The target is an IDEAL domain-containing protein from Planococcaceae, possibly a single domain of it.

Target sequence: MESNYSYAEFLKVVGKNSSTRHAEKLLNEIYLDLFLKHIHREQIKERLLTLIDISLDGRDEQSFRLYAEKLAKADEKD

The site runs from Lys45 to Glu76 and is mostly helical, with a loop at Arg59 and Asp60. The binder is an antibody Fv.

Starting sequences: VH: QVQLVQSGAEVKKPGASVKVSCKASGYTSTSPYMNWVRQAPGQGLEWMGEINLDDGEPYYDEKFQGRVTMTRDTSISTAYMELSRLRSDDTAVYYCARSTRTDFFSFAYWGQGTTVTVSS VL: DIQMTQSPSFLSASVGDRVTITCRASQSIYYFLAWYQQKPEKAPKRLIYKASTLASGVPSRFSGSGSGTEFTLTISSLQPEDFATYYCQQLIRLPLTFGQGTKLEIK

Predicted structure:
Amino acid sequence: MESNYSYAEFLKVVGKNSSTRHAEKLLNEIYLDLFLKHIHREQIKERLLTLIDISLDGRDEQSFRLYAEKLAKADEKD
Amino acid sequence: QVQLVQSGAEVKKPGASVKVSCKASGYTSTSPYMNWVRQAPGQGLEWMGEINLDDGEPYYDEKFQGRVTMTRDTSISTAYMELSRLRSDDTAVYYCARSTRTDFFSFAYWGQGTTVTVSS
Amino acid sequence: DIQMTQSPSFLSASVGDRVTITCRASQSIYYFLAWYQQKPEKAPKRLIYKASTLASGVPSRFSGSGSGTEFTLTISSLQPEDFATYYCQQLIRLPLTFGQGTKLEIK
């Protein structure tokens, strides 16, 4: 493919990759944001399951229904 | 033990209304919600809605919204389900059902069922 | 709404057989699933709640398993009184919904 670079031309290709580095940085920021949103959703679900267990132990049906609905909603994708 | 005793069978014409009662008797700690479930001949179970017996607040399945009214009379431990503008496909057995206070994620108690027949 | 789908709709088996009925939810219902048995002209009877907890007075040949979206009711050795229709129900979210039922018939 391309490739017969002198060492100076190789450094030019590396310099062109600075715009590629900008794209990679943007992709990493998008991935980090998606990862943090996933972690946050999983933490919310775990907390809701704990609150559900507390509601069952306390025989608090209204709290159970509230937390169960929120848990089911968190499982609705998007 | 809790028993849920329902009113007797009814025969209605299309366009009429029916009101089924469910009286709780016996001694135990139960969920405050009374649920209503129906079953057309040869068909499965269909949840219609529930009523909170403490405050009278109902929640209806969308399919019955506007035709169903759930009420209660706490002085006689009785819940009611009224279905209006009946049509032939409302022919079914209607059940009341209730959870225990400790496992309010299943119906431990069921009434005996009330057969409602809608025919011209 | 959460849709519950049972399979099979009909099952033919002999006394002594091990039978398995499955129930699938359209989204996770965690462990908030109950199983009911219904005989002709009778009200449903609760068998299992919280997916795997056997209700009081129910024979130990009945068992439930699963979580999330897939659940199983198992009868380890079928008895004559077990020929009935079986329903699953999710109880995590209103409206509460049942599976369409599985009719278990004698072979």

Binder residues carry the prefix H: or L: for the heavy or light chain, and unprefixed residues belong to the target. Numbering is sequential along each chain. All structures and effects described here are model predictions, untested by experiment. Each candidate is made from the parent sequence, the best design so far, and replaces it only if predicted binding is improved.

The starting design has no reliable placement on the target, so its contacts are unknown. The first candidate carries H:F104W + L:R93K, enlarging an aromatic ring in CDR-H3 and exchanging basic residues in CDR-L3. Predicted affinity falls, and the placement stays uncertain.

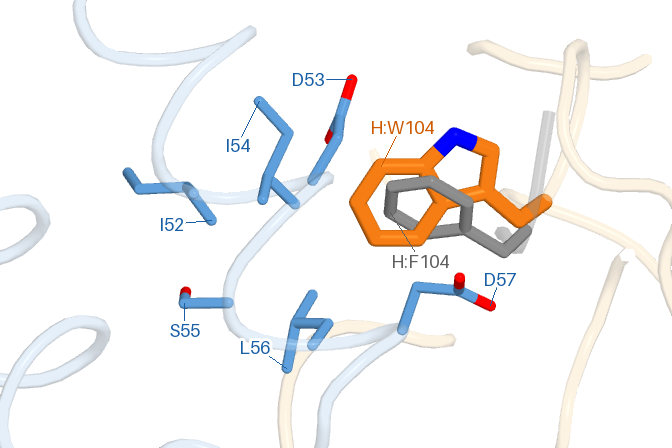
H:F104W is shown near target Ile52 to Asp57, with the parent overlaid on the candidate's pose (old side chain gray, new orange, target blue). In every panel, a dashed line is a polar contact in that particular model; the text follows the consensus of the predictions, so the two can differ.

H:Y33D + L:F32M replaces two aromatic residues with an acid and a flexible thioether. Predicted binding is reduced, with no dependable structure to explain why.

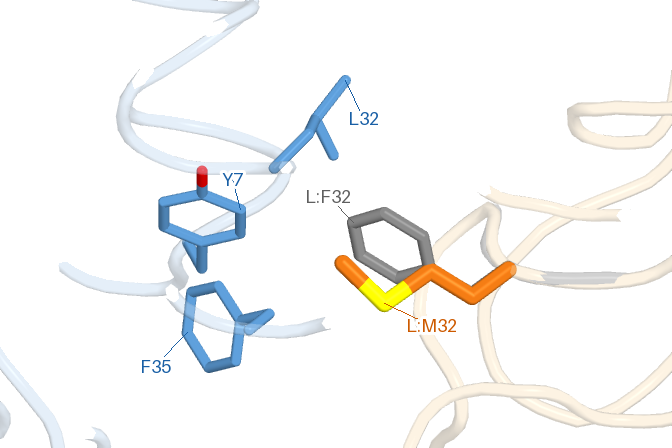
L:F32M is shown with Tyr7, Leu32 and Phe35 of the target, the parent overlaid on the candidate's pose.

H:S99Q + H:F105Y + L:F32L adds an amide and a phenolic hydroxyl to CDR-H3 and removes a ring from CDR-L1. Predicted affinity falls, and contacts still cannot be assigned.

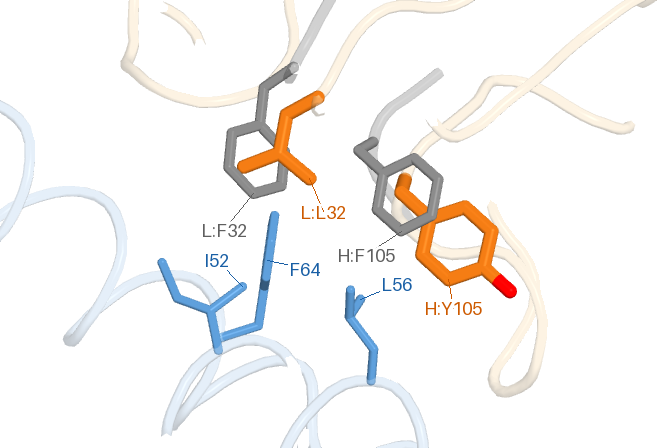
L:F32L and H:F105Y appear with Ile52, Leu56 and Phe64.

L:F32L alone keeps the position hydrophobic but makes it smaller. Predicted binding is reduced, and the antibody's position remains unresolved.

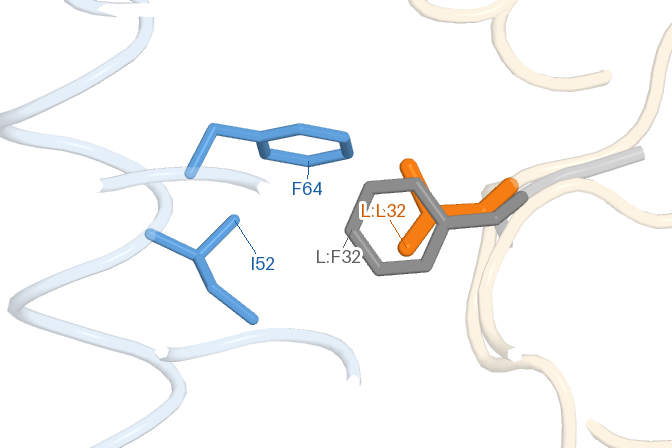
L:F32L appears with Ile52 and Phe64.

H:E50W + L:Q27R + L:F32W introduces two bulky indoles and makes the net charge more positive. Predicted affinity falls, again without a trustworthy complex.

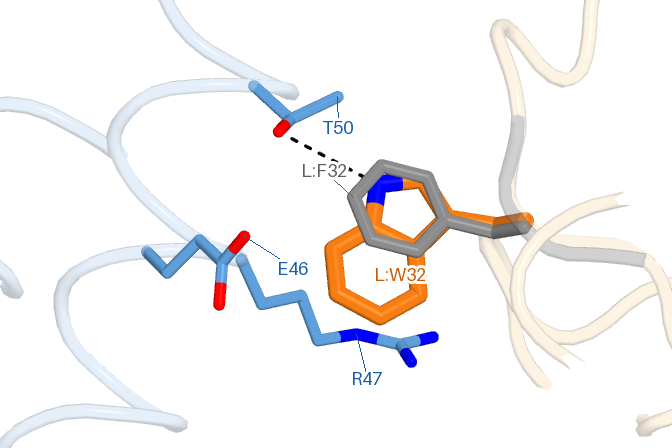
L:F32W is shown with Glu46, Arg47 and Thr50, the parent overlaid on the candidate's pose.

L:Y31H trades a phenol in CDR-L1 for the smaller imidazole. Predicted binding is reduced, and the geometry is too uncertain to suggest a cause.

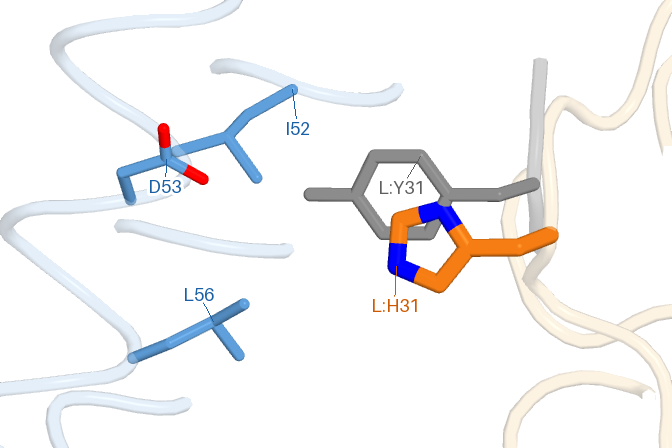
L:Y31H appears with Ile52, Asp53 and Leu56.

H:T102A + L:S28Y + L:Y30H trims a CDR-H3 side chain and redistributes the rings of CDR-L1. Predicted affinity falls. No clear binding mode emerges, and the starting design remains the parent sequence.

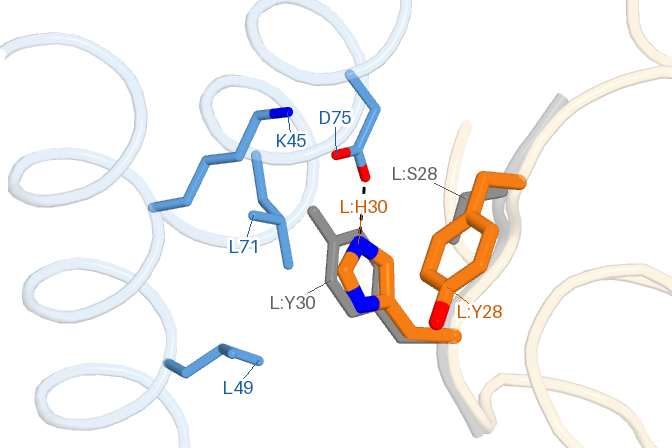
L:Y30H and L:S28Y appear with Lys45, Leu49, Leu71 and Asp75.

H:R101L + H:D103S + L:L91A removes two charges from CDR-H3 and shortens a CDR-L3 side chain. Predicted affinity rises sharply, and all three mutations are carried forward. The complex is now well defined: H:Leu101 rests against Arg59, while H:Ser103 grazes Leu56 and L:Ala91 grazes Phe64. Removing an arginine near Arg59 may relieve repulsion, and the small residues may ease the approach to a hydrophobic surface, but this candidate cannot separate their contributions.

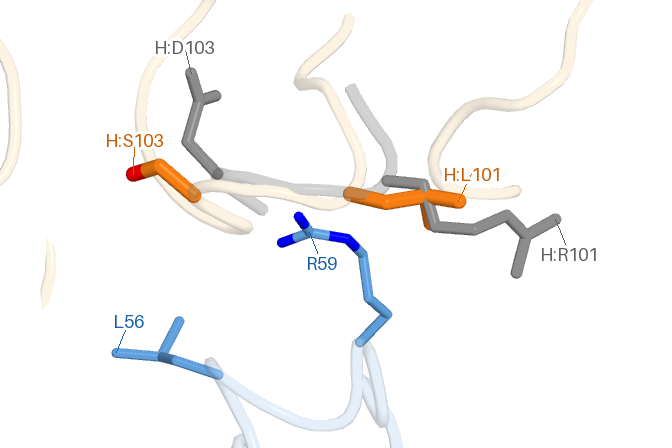
H:R101L and H:D103S appear with Leu56 and Arg59.

H:L101V + L:Y31Q alters that leucine on Arg59 and a tyrosine that packs against and hydrogen-bonds to Asp53. Predicted binding is reduced. Valine still meets Arg59, joined by H:Thr102, but glutamine scarcely reaches Asp53, and L:Phe32 leaves Leu49 and Phe64. Looser CDR-L1 packing is a plausible cause.

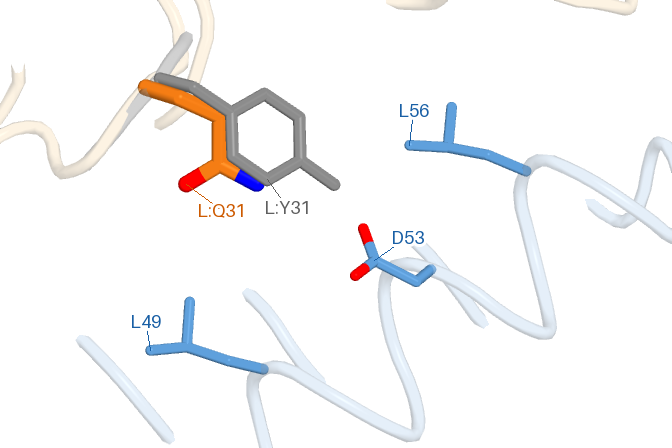
L:Y31Q appears with Leu49, Asp53 and Leu56.

H:Y33Q replaces a CDR-H1 tyrosine lying against Glu61 and Arg65. Predicted affinity falls. Glutamine keeps only the Arg65 contact, suggesting that a broad ring is better at spanning both long side chains.

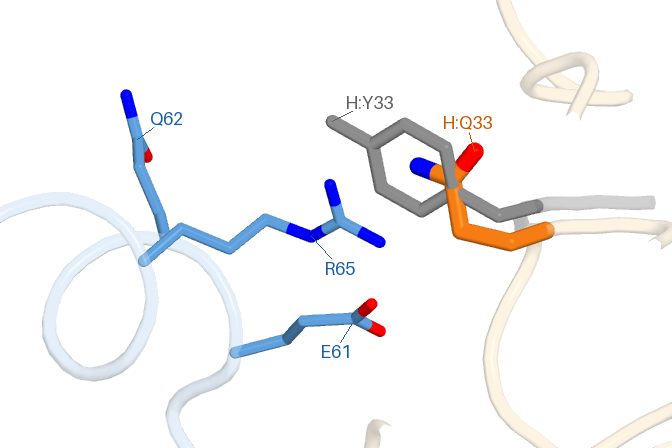
H:Y33Q appears with Glu61, Gln62 and Arg65.

The next candidate is H:S31D + H:S103R + L:R93S. In the parent sequence, H:Ser31 hydrogen-bonds to Glu61, H:Ser103 skims Leu56, and L:Arg93 pairs with Asp75 while packing against Ala72 and hydrogen-bonding to its backbone. Predicted binding is greatly reduced, and the complex loses definition. An acid facing Glu61, a bulky charge beside Leu56 and a missing salt bridge could each contribute.

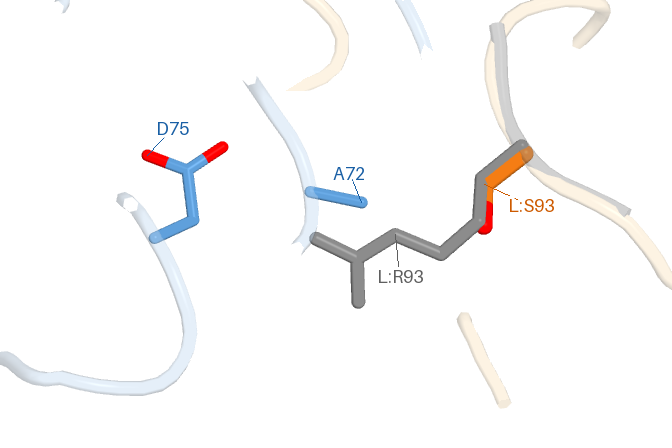
L:R93S is shown with Ala72 and Asp75, the candidate overlaid on the parent's pose.

H:D54N + H:T102E changes a CDR-H2 aspartate with no persistent target contact and a threonine at the fringe of Leu56 and Arg59. Predicted affinity rises, and both mutations enter the parent sequence. Their own contacts stay as before, but L:Gln27 gains a hydrogen bond to the Ala72 backbone, L:Tyr30 packs against Asp75, and L:Arg93 meets Glu69 while losing its Asp75 salt bridge. Glutamate may complement the charge of Arg59, although the local contacts do not explain the gain.

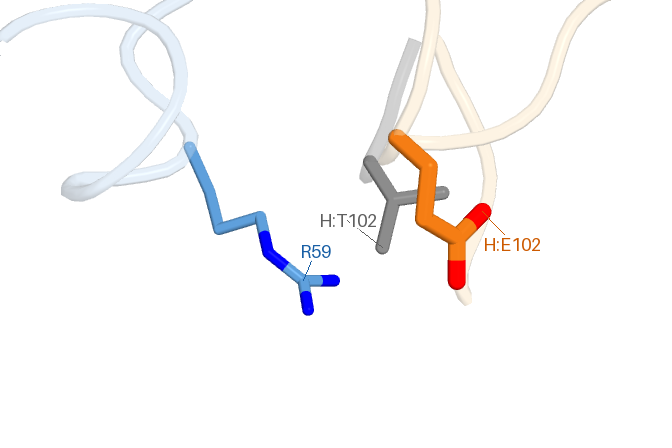
H:T102E appears with Arg59.

H:E102T + H:F105G + L:I92L reverts that peripheral glutamate, removes a ring lying on Phe64 and Arg65, and reshapes a side chain on Ala68. Predicted binding is reduced. Leucine reaches both Ala68 and Ala72, but threonine only brushes Arg59, and glycine only Glu61. Hydrogen bonds from H:Tyr33 to Gln62 and from L:Tyr31 to Asp53 disappear. The missing ring may outweigh the added packing, though its effect is not isolated.

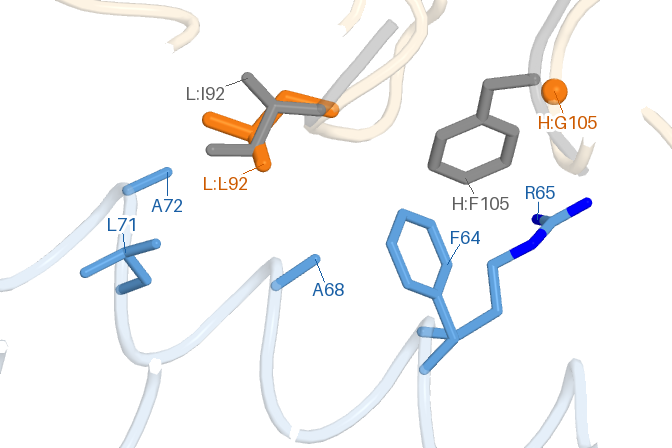
L:I92L and H:F105G appear with Phe64, Arg65, Ala68, Leu71 and Ala72.

L:Y30R + L:I92E replaces a tyrosine that covers Leu49, Leu71 and Asp75, hydrogen-bonding to the last, and the isoleucine on Ala68. Predicted affinity falls steeply, and the antibody can no longer be placed reliably. Burying charges against this largely nonpolar patch is probably costly.

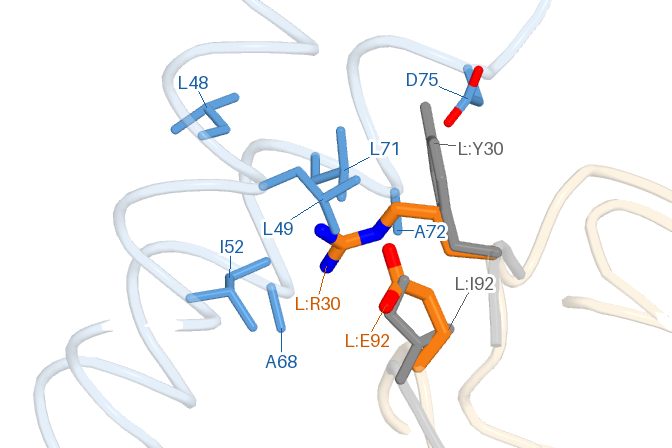
L:Y30R + L:I92E is overlaid on the parent's pose, with Leu48, Leu49, Ile52, Ala68, Leu71, Ala72 and Asp75.

L:S28T + L:Y31T + L:R93D changes a serine grazing Asp75, the tyrosine bonded to Asp53, and an arginine that now lies on Glu69 and Ala72 and forms salt bridges with Glu69 and Glu76. Predicted binding is strongly reduced, leaving no dependable pose. Aspartate is likely repelled by the glutamates, and threonine may be too short to reach Asp53.

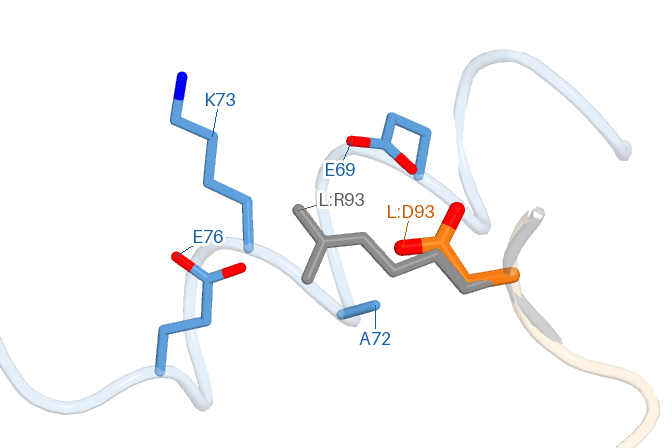
L:R93D is overlaid on the parent's pose, with Glu69, Ala72, Lys73 and Glu76.

L:A91L restores the original leucine where alanine lightly touches Phe64. Predicted affinity falls sharply. Leucine makes the same marginal contact, but H:Phe105 shifts from Arg65 to Leu56, L:Phe32 leaves Leu56, L:Ile92 gains Ala72, and H:Tyr33 loses its bond to Gln62. This single mutation shows that alanine matters in this background, perhaps because extra bulk displaces neighboring loops.

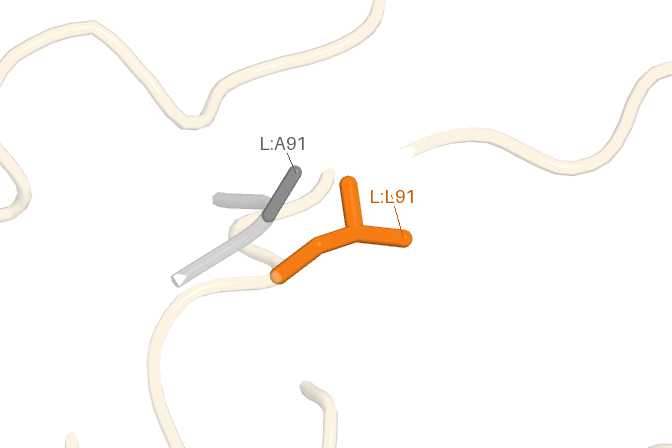
L:A91L is shown with no target residue near enough to draw.

L:F32L is now made in a parent sequence whose phenylalanine contacts Leu49, Ile52, Leu56 and Phe64. Predicted binding is improved, and the mutation is kept. Leucine retains only Phe64, but L:Tyr31 gains packing against Leu49 and Asp53, and L:Ile92 against Ala72. The smaller residue may let its neighbors settle closer. The same mutation lowers predicted affinity in the starting design, so its benefit appears to depend on the mutations acquired since.

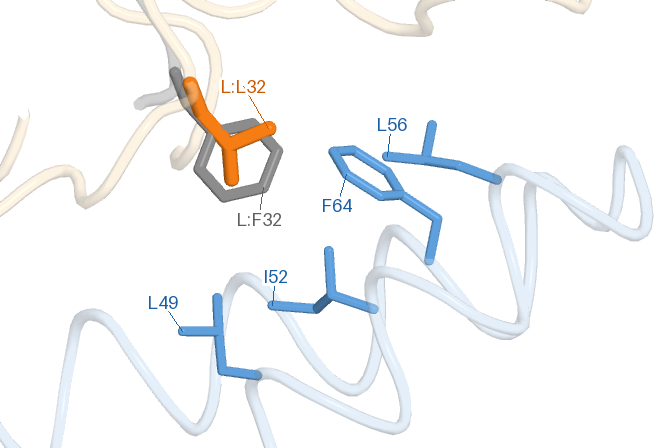
L:F32L appears with Leu49, Ile52, Leu56 and Phe64.

L:Y30L exchanges the tyrosine on Leu49, Leu71 and Asp75 for an aliphatic residue. Predicted affinity falls steeply. Leucine holds only Leu49 and cannot hydrogen-bond to Asp75. L:Leu32, L:Ile92 and L:Arg93 pick up Leu56, Ile52 and Asp75 respectively, but H:Leu101 leaves Arg59, and H:Tyr33 and L:Gln27 lose their hydrogen bonds. Tyrosine's reach and hydroxyl probably help seat the whole antibody.

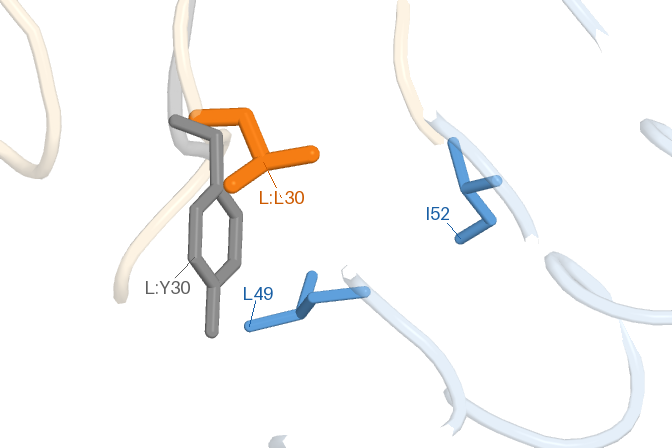
L:Y30L is shown with Leu49 and Ile52, the parent overlaid on the candidate's pose.

The best design is therefore H:D54N + H:R101L + H:T102E + H:D103S + L:F32L + L:L91A. Its predicted binding is greatly improved over the start, and its interface is modelled with confidence.

Final sequences: VH: QVQLVQSGAEVKKPGASVKVSCKASGYTSTSPYMNWVRQAPGQGLEWMGEINLNDGEPYYDEKFQGRVTMTRDTSISTAYMELSRLRSDDTAVYYCARSTLESFFSFAYWGQGTTVTVSS VL: DIQMTQSPSFLSASVGDRVTITCRASQSIYYLLAWYQQKPEKAPKRLIYKASTLASGVPSRFSGSGSGTEFTLTISSLQPEDFATYYCQQAIRLPLTFGQGTKLEIK

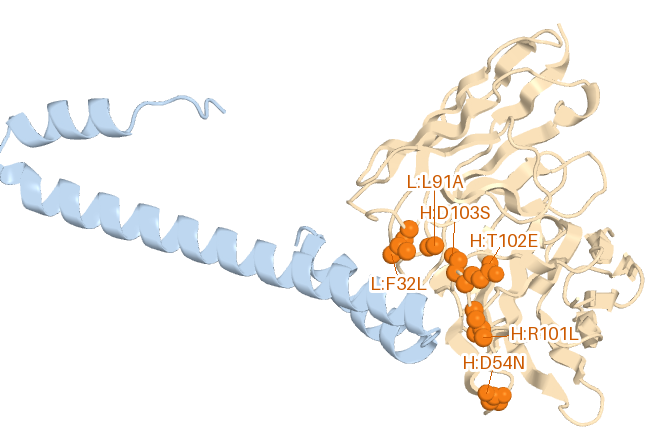
The final complex shows the target in pale blue, the binder in pale orange and the mutated side chains as orange spheres.

The predictions favor a binder that covers this target's hydrophobic center and supplies polar partners around it. H:Phe104 lies across Leu56, Arg59 to Glu61 and Phe64, and H:Phe105 covers Phe64 and Arg65. Aliphatic side chains fill in, with H:Leu101 on Arg59, L:Leu32 on Phe64 and L:Ile92 on Ala68 and Ala72. Tyrosines suit the rim because they both pack and hydrogen-bond: L:Tyr30 bonds to Asp75, L:Tyr31 to Asp53 and H:Tyr33 to Gln62. Charges are matched by L:Arg93 against Glu69 and Glu76 and by H:Glu50 against Arg65, while H:Ser31 and L:Gln27 add hydrogen bonds.

The predictions also favor a small residue at L:Ala91 and, once the interface is established, the smaller L:Leu32 over phenylalanine. They disfavor removing the rings of L:Tyr30 or H:Tyr33. Less certainly, since the evidence comes from combined mutations, they disfavor stripping H:Phe105, placing charges on the hydrophobic patch and setting acids opposite the target's glutamates.